Target, a DUF4878 domain-containing protein from Pasteurellaceae: MKKITTLFSIMLSAFLLSGCLDADLPKCGDKEAKTTLSDIINDVFKGDSIKFIEAKNFKEKGFNKDKEIRVCTADVMLSNGEEEEITYNIYWDNKKKSMFMVEILE

Starting minibinder, 92 residues: QSQIEIVARALGIPPERLRSFLEYLRQLARAERRRGGDDRDRAYRRFRARRNAAVRAVMRSPRFRRAARRNPRLRRQFMFLILRVFRRERRQ

Predicted complex (target, then binder):
């Protein structure tokens, strides 16, 4: 009885701290997500005279807790001064190995 | 107006043809991920190589080069469409 109640309280406290689990999946503007996004953009623009400069104005459009998918937008700034809004998601590819995916959407 | 329609119009092709090319790249990404198993970096490198070859073939075409001379933004607009085709794995 007491052991079961204690475990339930611990699990309830962990549930109330679900923000800590969300904090493990990168936020839209976290360094890990930004570096991954930068790598994708630089790879596509490789060999072009216009370069990726930065992403800014990160906004979370939604978070699915059950699937642990974060949907984001950001403004991509290019070396010619042009900006374009992109939509991307962040989700675990292998959570046990802390491997996440950044996927740019239409 | 979608970006696909804008780019397809600049190229003088039906939007459905451009959509089919983008879907081919998406299927290529899925196929390389399946072949790679747990070696996600190798799967990504193989996909990248095959995508780049397909993209270069399009960009070398006379149609694309003529359109790009008339529309300086076409290359950038096309590259943003390509950008929306793939994903990148990141280990923390």
């Amino acid at each position: 009885m007491k052991k079961i109640t204690t475990l339930f309280s611990i699990m309830l406290s962990a549930f109330l701290l679900s923000g800590c689990l969300d904090a493990d999946l990168p936020k839209c503007g976290d360094k890990e997500a930004k570096t991954t996004l930068s790598d994708i953009i630089n790879d596509v623009f490789k060999g072009d005279s216009i370069k990726f400069i930065e992403a800014k104005n990160f906004k979370e459009k939604g978070f699915n807790k059950d699937k642990e998918i974060r949907v984001c937008t950001a403004d991509v700034m290019l070396s010619n001064g042009e900006e374009e809004e992109i939509t991307y998601n962040i989700y675990w590819d292998n959570k046990k190995k802390s491997m996440f995916m950044v996927e740019i959407l239409e | 107006q979608s970006q696909i329609e804008i780019v397809a119009r600049a190229l003088g092709i039906p939007p459905e043809r451009l959509r089919s090319f983008l879907e081919y790249l998406r299927q290529l990404a899925r196929a390389e991920r399946r072949r790679g198993g747990d070696d996600r970096d190798r799967a990504y490198r193989r996909f990248r190589a095959r995508r780049n070859a397909a993209v270069r073939a399009v960009m070398r075409s006379p149609r694309f080069r003529r359109a790009a001379r008339r529309n300086p933004r076409l290359r950038r607009q096309f590259m943003f469409l390509i950008l929306r085709v793939f994903r990148r794995e990141r280990r923390q």

The site centered on a hydrophobic patch formed by the target's Ile40, Ile41, Val44, Phe45, Val76, Leu78 and Ile104, bordered by its acidic Asp43, Glu82, Glu84, Asp93 and Glu106. The binder's fifth helix laid Met79, Phe80, Ile82 and Leu83 on the patch, while binder arginines paired with the acids. All structures and outcomes here were predicted by models, and none was measured in an experiment.

The first variant gave the binder leucine in place of Arg84, glutamine in place of Arg87 and lysine in place of Arg90. It underperformed the starting design in silico and could not be placed reliably on the target. The binder's Arg87 and Arg90 had only grazed the surface, whereas its Arg84 had formed a salt bridge with target Glu84 and lain against target Ile104, Leu105 and Glu106. Losing that bridge was a plausible cause, though untested on its own.

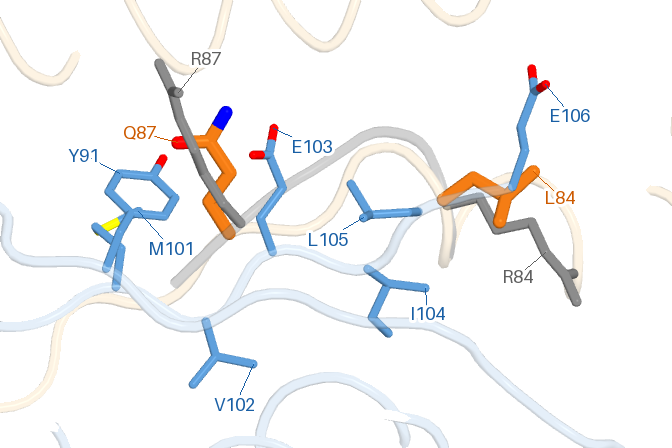
Leucine in place of Arg84 and glutamine in place of Arg87 near target Val102, Glu103, Ile104 and Glu106, with old side chains gray, new ones orange and target residues blue. In every panel, a dashed line is a polar contact in that particular model; the discussion ignores those that don't recur across predictions.

With leucine in place of Arg48 and valine in place of Leu83, computed binding went up. The binder's Leu48 still rested on target Asp43, without the salt bridge. Its smaller Val83 kept target Ile41, Val44 and Ile104 and traded Ile40 for Phase45's ring, while its Arg91 gained a hydrogen bond to the backbone of target Lys97. Neither mutation could be credited separately, and the pair became the working design.

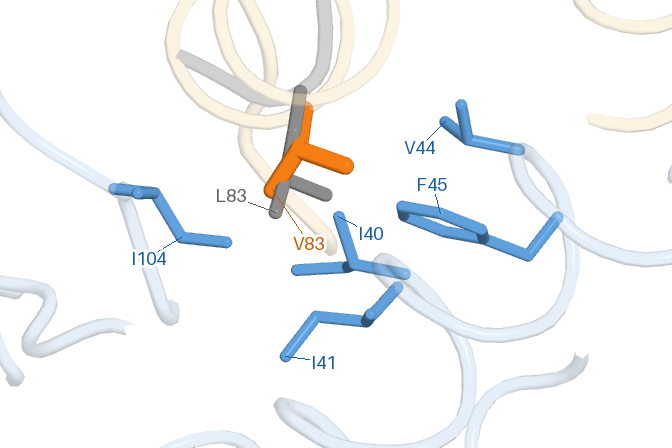
Valine in place of Leu83 among target Ile40, Ile41, Val44, Phe45 and Ile104.

Asparagine in place of Phe80, lysine in place of Glu89 and tryptophan in place of Arg91 were together predicted to be very harmful. No dependable pose emerged. The binder's Phe80 had spanned target Phe45, Val76, Leu78, Glu84 and Ile86, a largely nonpolar surface that a small amide would be expected to cover poorly. Any relief from removing the binder's negative charge beside target Asp93 was evidently insufficient.

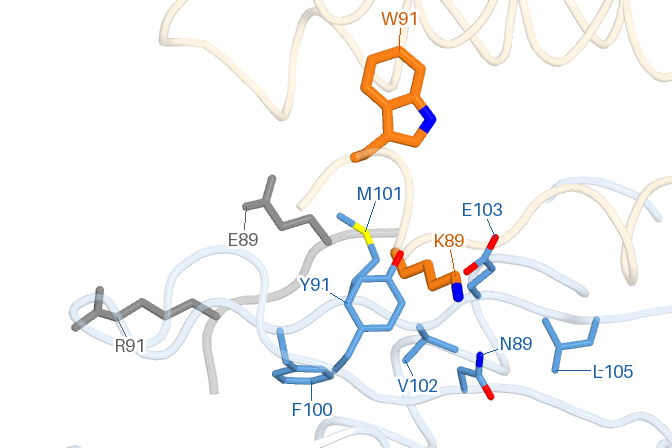
Lysine in place of Glu89 and tryptophan in place of Arg91 near target Tyr91, Phe100 and Met101, with the variant laid onto the earlier design's pose.

Tryptophan in place of Arg84, made alone, sent computed binding sharply down and left the pose uncertain. Like the earlier leucine, tryptophan could offer packing but no charge to pair with target Glu84. This suggested that the position needed a flexible, positive side chain between the target's Glu84 and Glu106.

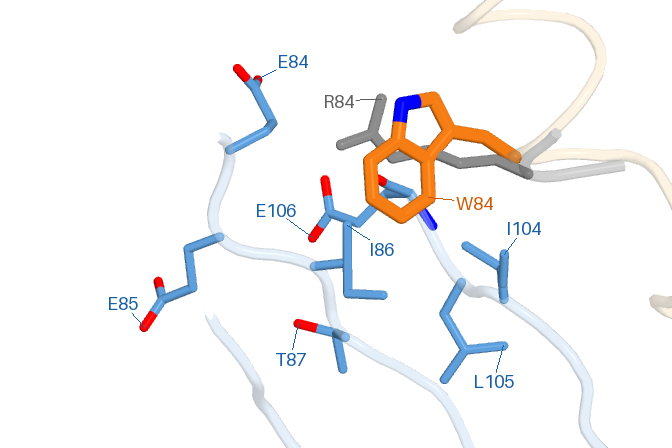
Tryptophan in place of Arg84 beside target Glu84, Ile104, Leu105 and Glu106.

A variant with leucine in place of Phe80, leucine in place of Arg88 and proline in place of Glu89 was computed to be unfavorable. The binder's Leu88 preserved the arginine's contacts, including a backbone hydrogen bond with target Val102, and its Pro89 removed the repulsion with target Asp93 but lost target Met99. The clearest loss was at binder position 80, where leucine reached only target Phe45 and Glu84, letting go of Val76, Leu78 and Ile86.

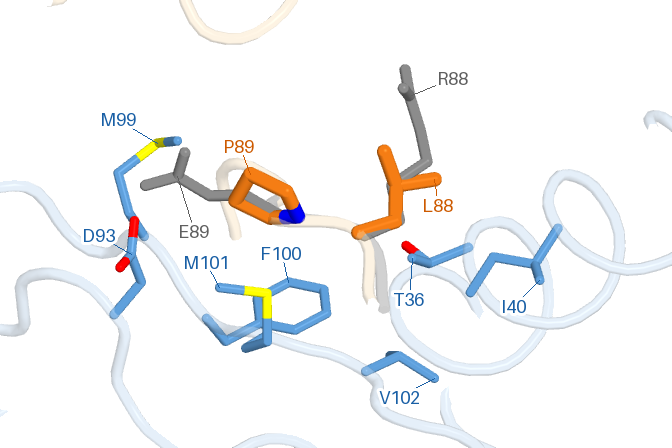
Leucine in place of Arg88 and proline in place of Glu89 near target Thr36, Ile40, Asp93, Met101 and Val102.

Alanine in place of Arg91 outperformed the working design in silico and was carried forward. The arginine had touched target Met99 and the backbone of Lys97; the alanine instead packed against target Thr36 and Phe100, pairing backbones with the latter. The binder's strand appeared to have slid by one residue, so that its Glu89 now paired with target Val102 and its Arg87 with target Ile104. The gain may have come from this new register more than from the methyl group itself.

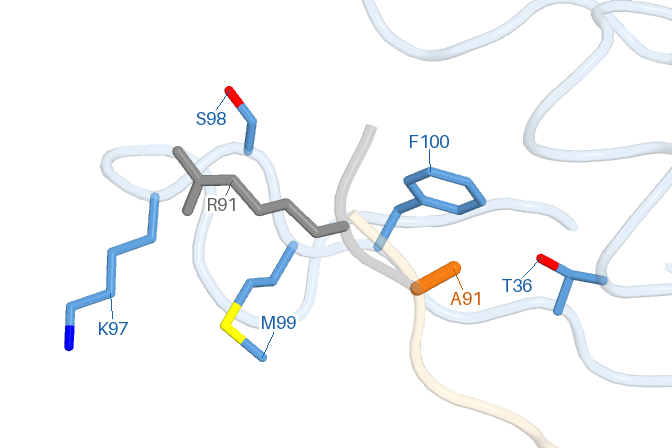
Alanine in place of Arg91 near target Thr36, Lys97, Met99 and Phe100.

Valine in place of Arg76 with proline in place of Glu89 was predicted to be tolerated, with no clear change, and was not kept. The binder's Val76 gave up salt bridges to target Glu82 and Glu84, retained target Leu78 and added Ile50. Proline, which has no backbone NH, lost the pairing with target Val102 and lay on Met101 instead. Binder Arg40 and Arg73 picked up salt bridges, so gains and losses may have balanced.

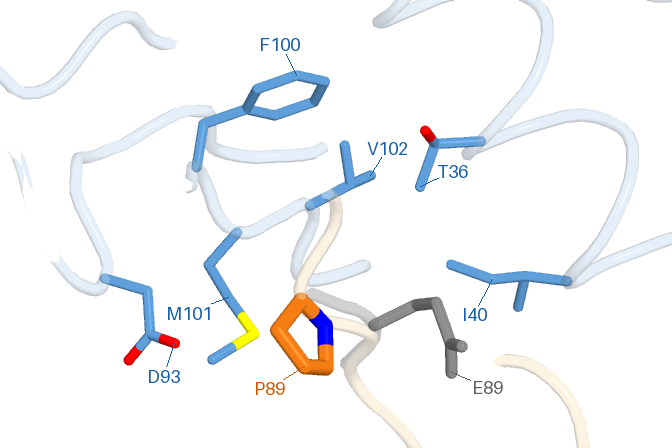
Proline in place of Glu89 near target Thr36, Ile40, Met101 and Val102.

The next variant carried tyrosine in place of Phe80, asparagine in place of Arg87, tryptophan in place of Glu89 and methionine in place of Gln92. It was predicted to be severely damaging, and its position on the target was unresolved. The binder's Arg87 had bridged to target Glu103, and its Glu89 had lain against target Thr36 and Ile40, where tryptophan might not fit. Tyrosine also brought a hydroxyl toward the hydrophobic patch. Any of these could have contributed.

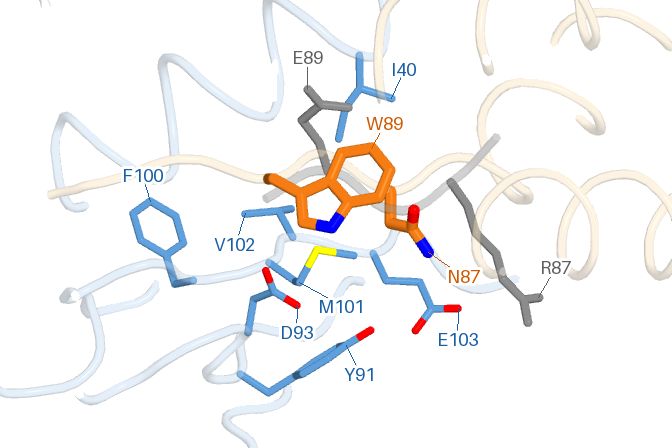
Tryptophan in place of Glu89 and asparagine in place of Arg87 near target Ile40, Met101, Val102 and Glu103.

Computed binding fell steeply with glutamine in place of Arg75, leucine in place of Arg88 and arginine in place of Ala91. There was no trustworthy pose to inspect. The mutations removed the binder's salt bridge to target Asp48, altered the residue lying on target Met101 and Glu103, and reversed the change that had accompanied the new strand register.

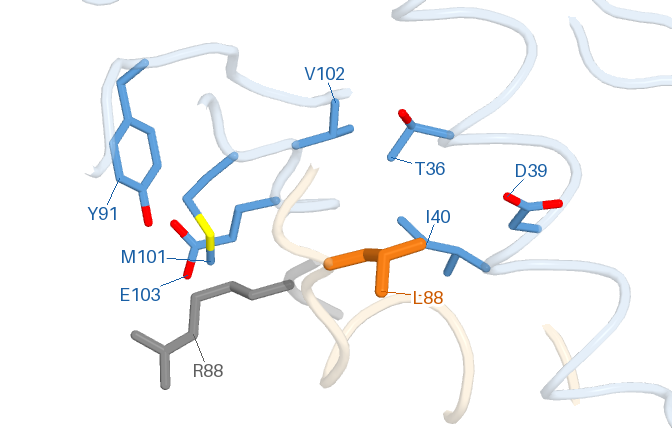
Leucine in place of Arg88 near target Thr36, Ile40, Met101 and Glu103.

Isoleucine in place of Met79, alanine in place of Phe80 and tryptophan in place of Phe86 underperformed badly in silico, with no settled binding mode. The binder's Phe86 had hardly met target Ile40, but its Met79 and Phe80 had together covered target Val44, Phe45, Val76 and Ile86. Shrinking the ring to a methyl group probably left much of that surface bare.

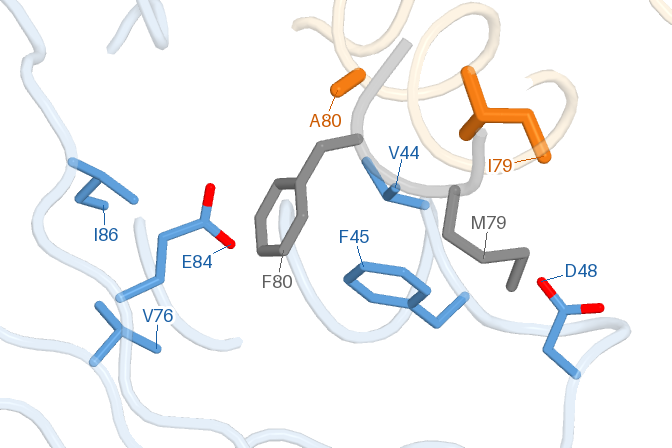
Alanine in place of Phe80 and isoleucine in place of Met79 over target Val44, Phe45, Val76 and Ile86.

Valine in place of Arg76, leucine in place of Met79, leucine in place of Val83 and methionine in place of Phe86 were jointly computed to be highly favorable. The binder's Val76 again met target Ile50 and Leu78, and its Leu79 kept the methionine's contacts. Its restored Leu83 reached beyond target Ile41 and Val44 to Ile40, Ile86 and Ile104. Its Met86 settled on target Ile40 and Val44 and paired backbones with Ile104, as the strand apparently returned to its earlier register. Fuller hydrophobic packing was a likely explanation, helped perhaps by salt bridges from binder Arg33 and Arg40 to target Asp93. The whole set entered the working design.

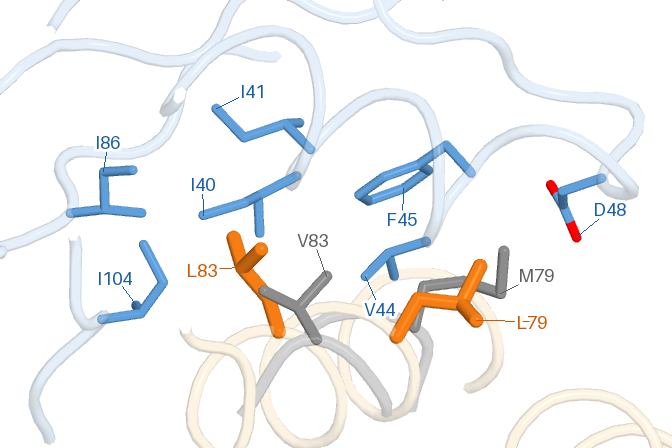
Leucine in place of both Val83 and Met79 against target Ile40, Ile41, Val44, Phe45 and Ile104.

Arginine in place of Asn52, proline in place of Glu89 and arginine in place of Ala91 were predicted to be helpful, and all were retained. The binder's Arg52 formed a salt bridge with target Asp43, despite lying near the like-charged target Lys46. In this register, binder Glu89 had sat close to target Asp93; proline removed that repulsion while still packing on target Met99 and Met101. Binder Ala91 had kept only a faint contact, and arginine regained target Met99 and the Lys97 backbone. The value of a strand residue thus seemed to depend on the register.

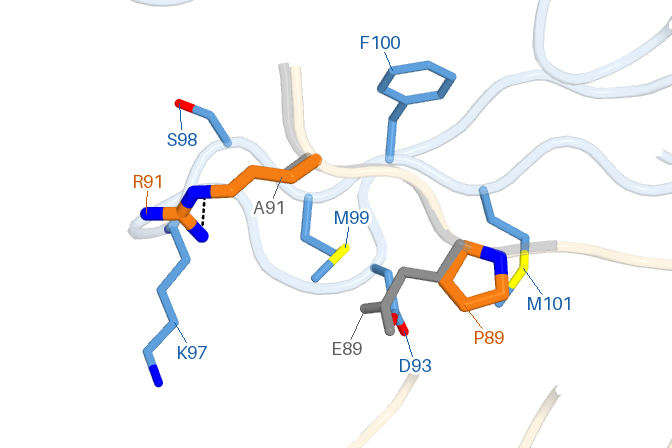
Proline in place of Glu89 and arginine in place of Ala91 near target Asp93, Lys97, Met99 and Met101.

A variant with methionine in place of Leu79, phenylalanine in place of Met86 and glutamate in place of Pro89 was predicted to be strongly harmful. The pose shifted. Binder Met79 matched the leucine's contacts, but Phe86 made no lasting contact, and Glu89 moved over to pair with target Val102, bringing its charge near target Asp39. The binder's Arg33 and Arg40 also lost target Asp93, although its Arg90 picked that residue up.

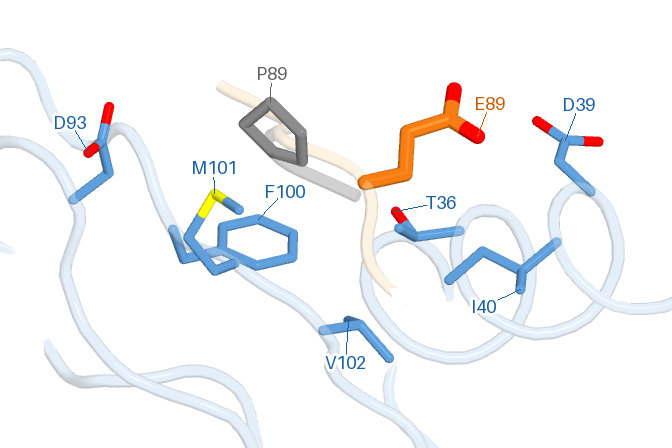
Glutamate in place of Pro89 near target Thr36, Asp39, Ile40, Asp93 and Val102.

With arginine in place of Leu48, asparagine in place of Arg73, aspartate in place of Phe80 and tryptophan in place of Arg90, computed binding dropped a long way. No convincing complex was found. Aspartate would put a negative charge on the hydrophobic patch next to target Glu84, and the mutations at binder positions 73 and 90 removed salt bridges to target Glu82 and Asp39.

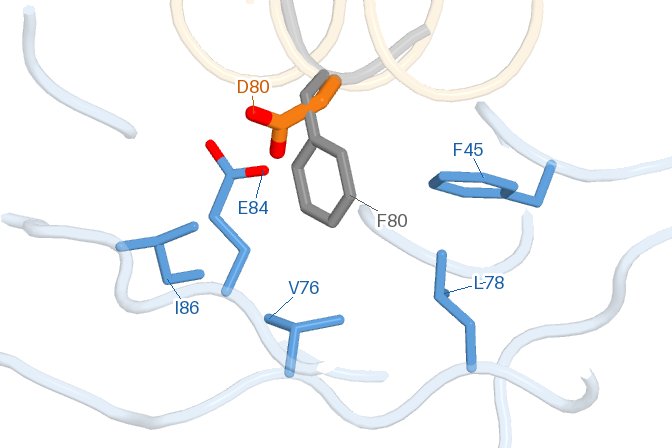
Aspartate in place of Phe80 by target Phe45, Val76, Leu78, Glu84 and Ile86, with the variant laid onto the earlier design's pose.

Glutamate in place of Arg73, phenylalanine in place of Met86 and arginine in place of Pro89 were computed to be very unfavorable. This time binder Phe86 kept the methionine's contacts, and Arg89 gained a salt bridge to target Asp93 while binder Arg33 lost its own. Binder Glu73 no longer engaged target Glu82. Reversing a charge there may have been costly, but the contacts did not fully explain so large a fall.

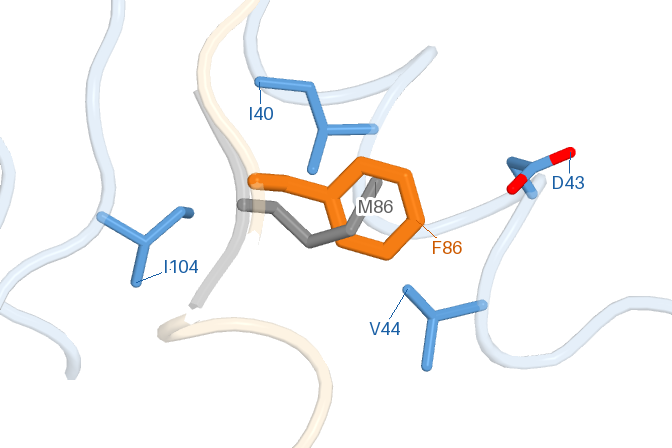
Phenylalanine in place of Met86 beside target Ile40, Asp43, Val44 and Ile104.

Leucine in place of both Phe80 and Arg88 greatly underperformed the working design in silico. The binder's Leu80 again fell short of target Val76, Leu78 and Ile86. Its Leu88 held only target Ile40, losing Thr36, the salt bridge to Asp43 and the backbone pairing with Val102. Both helix and strand appeared to have loosened their hold.

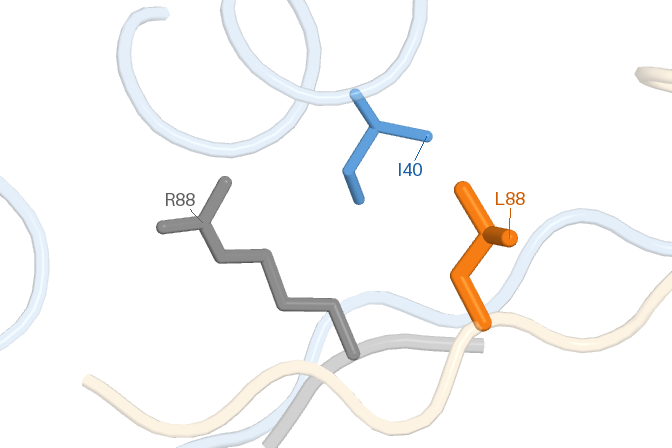
Leucine in place of Arg88 next to target Ile40, with the old binder laid onto the new pose.

Another variant combined isoleucine in place of Arg51, tyrosine in place of Arg73, asparagine in place of Arg87 and tryptophan in place of Arg90. It was predicted to be damaging. Binder Ile51 lost the arginine's hold on target Asp43 and Val44, while Asn87 preserved its predecessor's contacts. Binder Tyr73 packed on target Glu82, and Trp90 on target Glu32 and Phe100, but the salt bridges to target Glu82 and Asp39 were gone. Aromatic packing seemed a poor substitute for charge along this acidic rim.

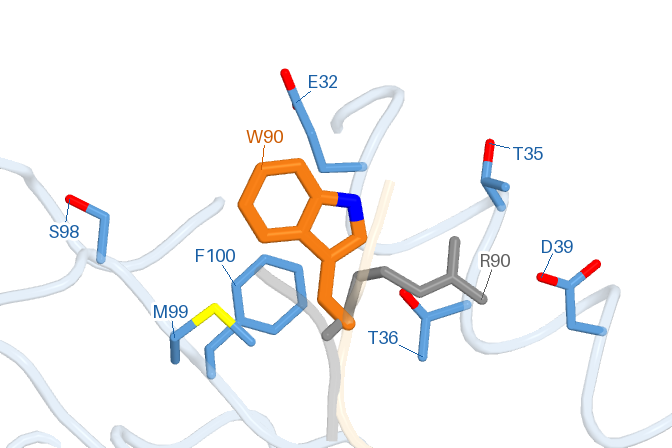
Tryptophan in place of Arg90 near target Glu32, Thr36, Asp39 and Phe100.

Computed binding went down with methionine in place of Leu79, leucine in place of Phe80 and arginine in place of Pro89. The binder's Arg89 again bridged to target Asp93 as its Arg33 let go. Its Met79 lost target Asp48, its Leu80 touched only target Glu84, and its Arg84 lost the salt bridge to that same residue. The new charge pairs along the strand apparently could not make up for weaker contact from the helix.

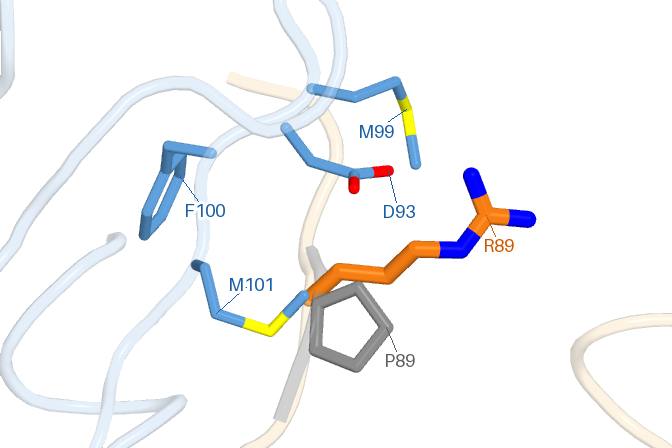
Arginine in place of Pro89 near target Asp93, Met99, Phe100 and Met101.

The best design overall was the one that had gained Arg52, Pro89 and Arg91. It far outperformed the start in silico, with a confidently predicted interface, and differed from it by Leu48, Arg52, Val76, Leu79, Met86 and Pro89.

Final binder: QSQIEIVARALGIPPERLRSFLEYLRQLARAERRRGGDDRDRAYRRFLARRRAAVRAVMRSPRFRRAARRNPRLRVQFLFLILRVMRRPRRQ

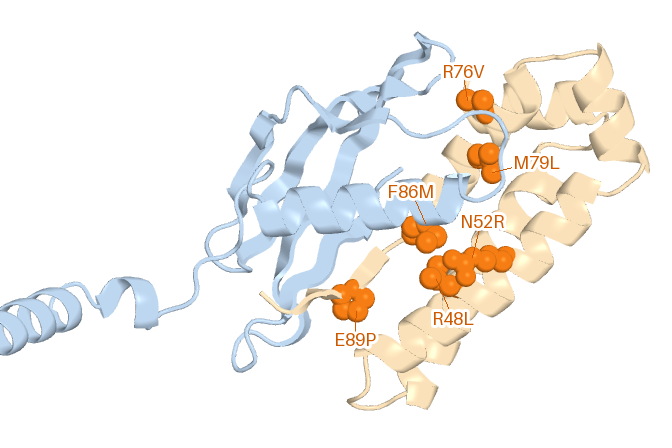
The whole final complex, with the target pale blue, the binder pale orange and the side chains that differ from the start as orange spheres.

The predictions favored a binder that filled the target's hydrophobic patch from its fifth helix. Binder Phe80 belonged over target Phe45, Val76, Leu78 and Ile86: every variant replacing it fared worse, though always alongside other mutations. Around it, the best packing came from aliphatic binder residues, with valine at 76, leucine at 79 and 83, and methionine at 86. Beyond the helix, the models favored backbone pairing of binder positions 86, 88 and 90 with target Ile104, Val102 and Phe100, and an uncharged proline at 89 on target Met99 and Met101.

The rim called for positive charge, most clearly binder Arg84 against target Glu84, with binder arginines also meeting target Asp39, Asp43, Asp48, Glu82 and Asp93. The predictions weighed against small or polar side chains at binder position 80, acids beside the target's acids, and aromatic rings in place of the arginines that paired with them.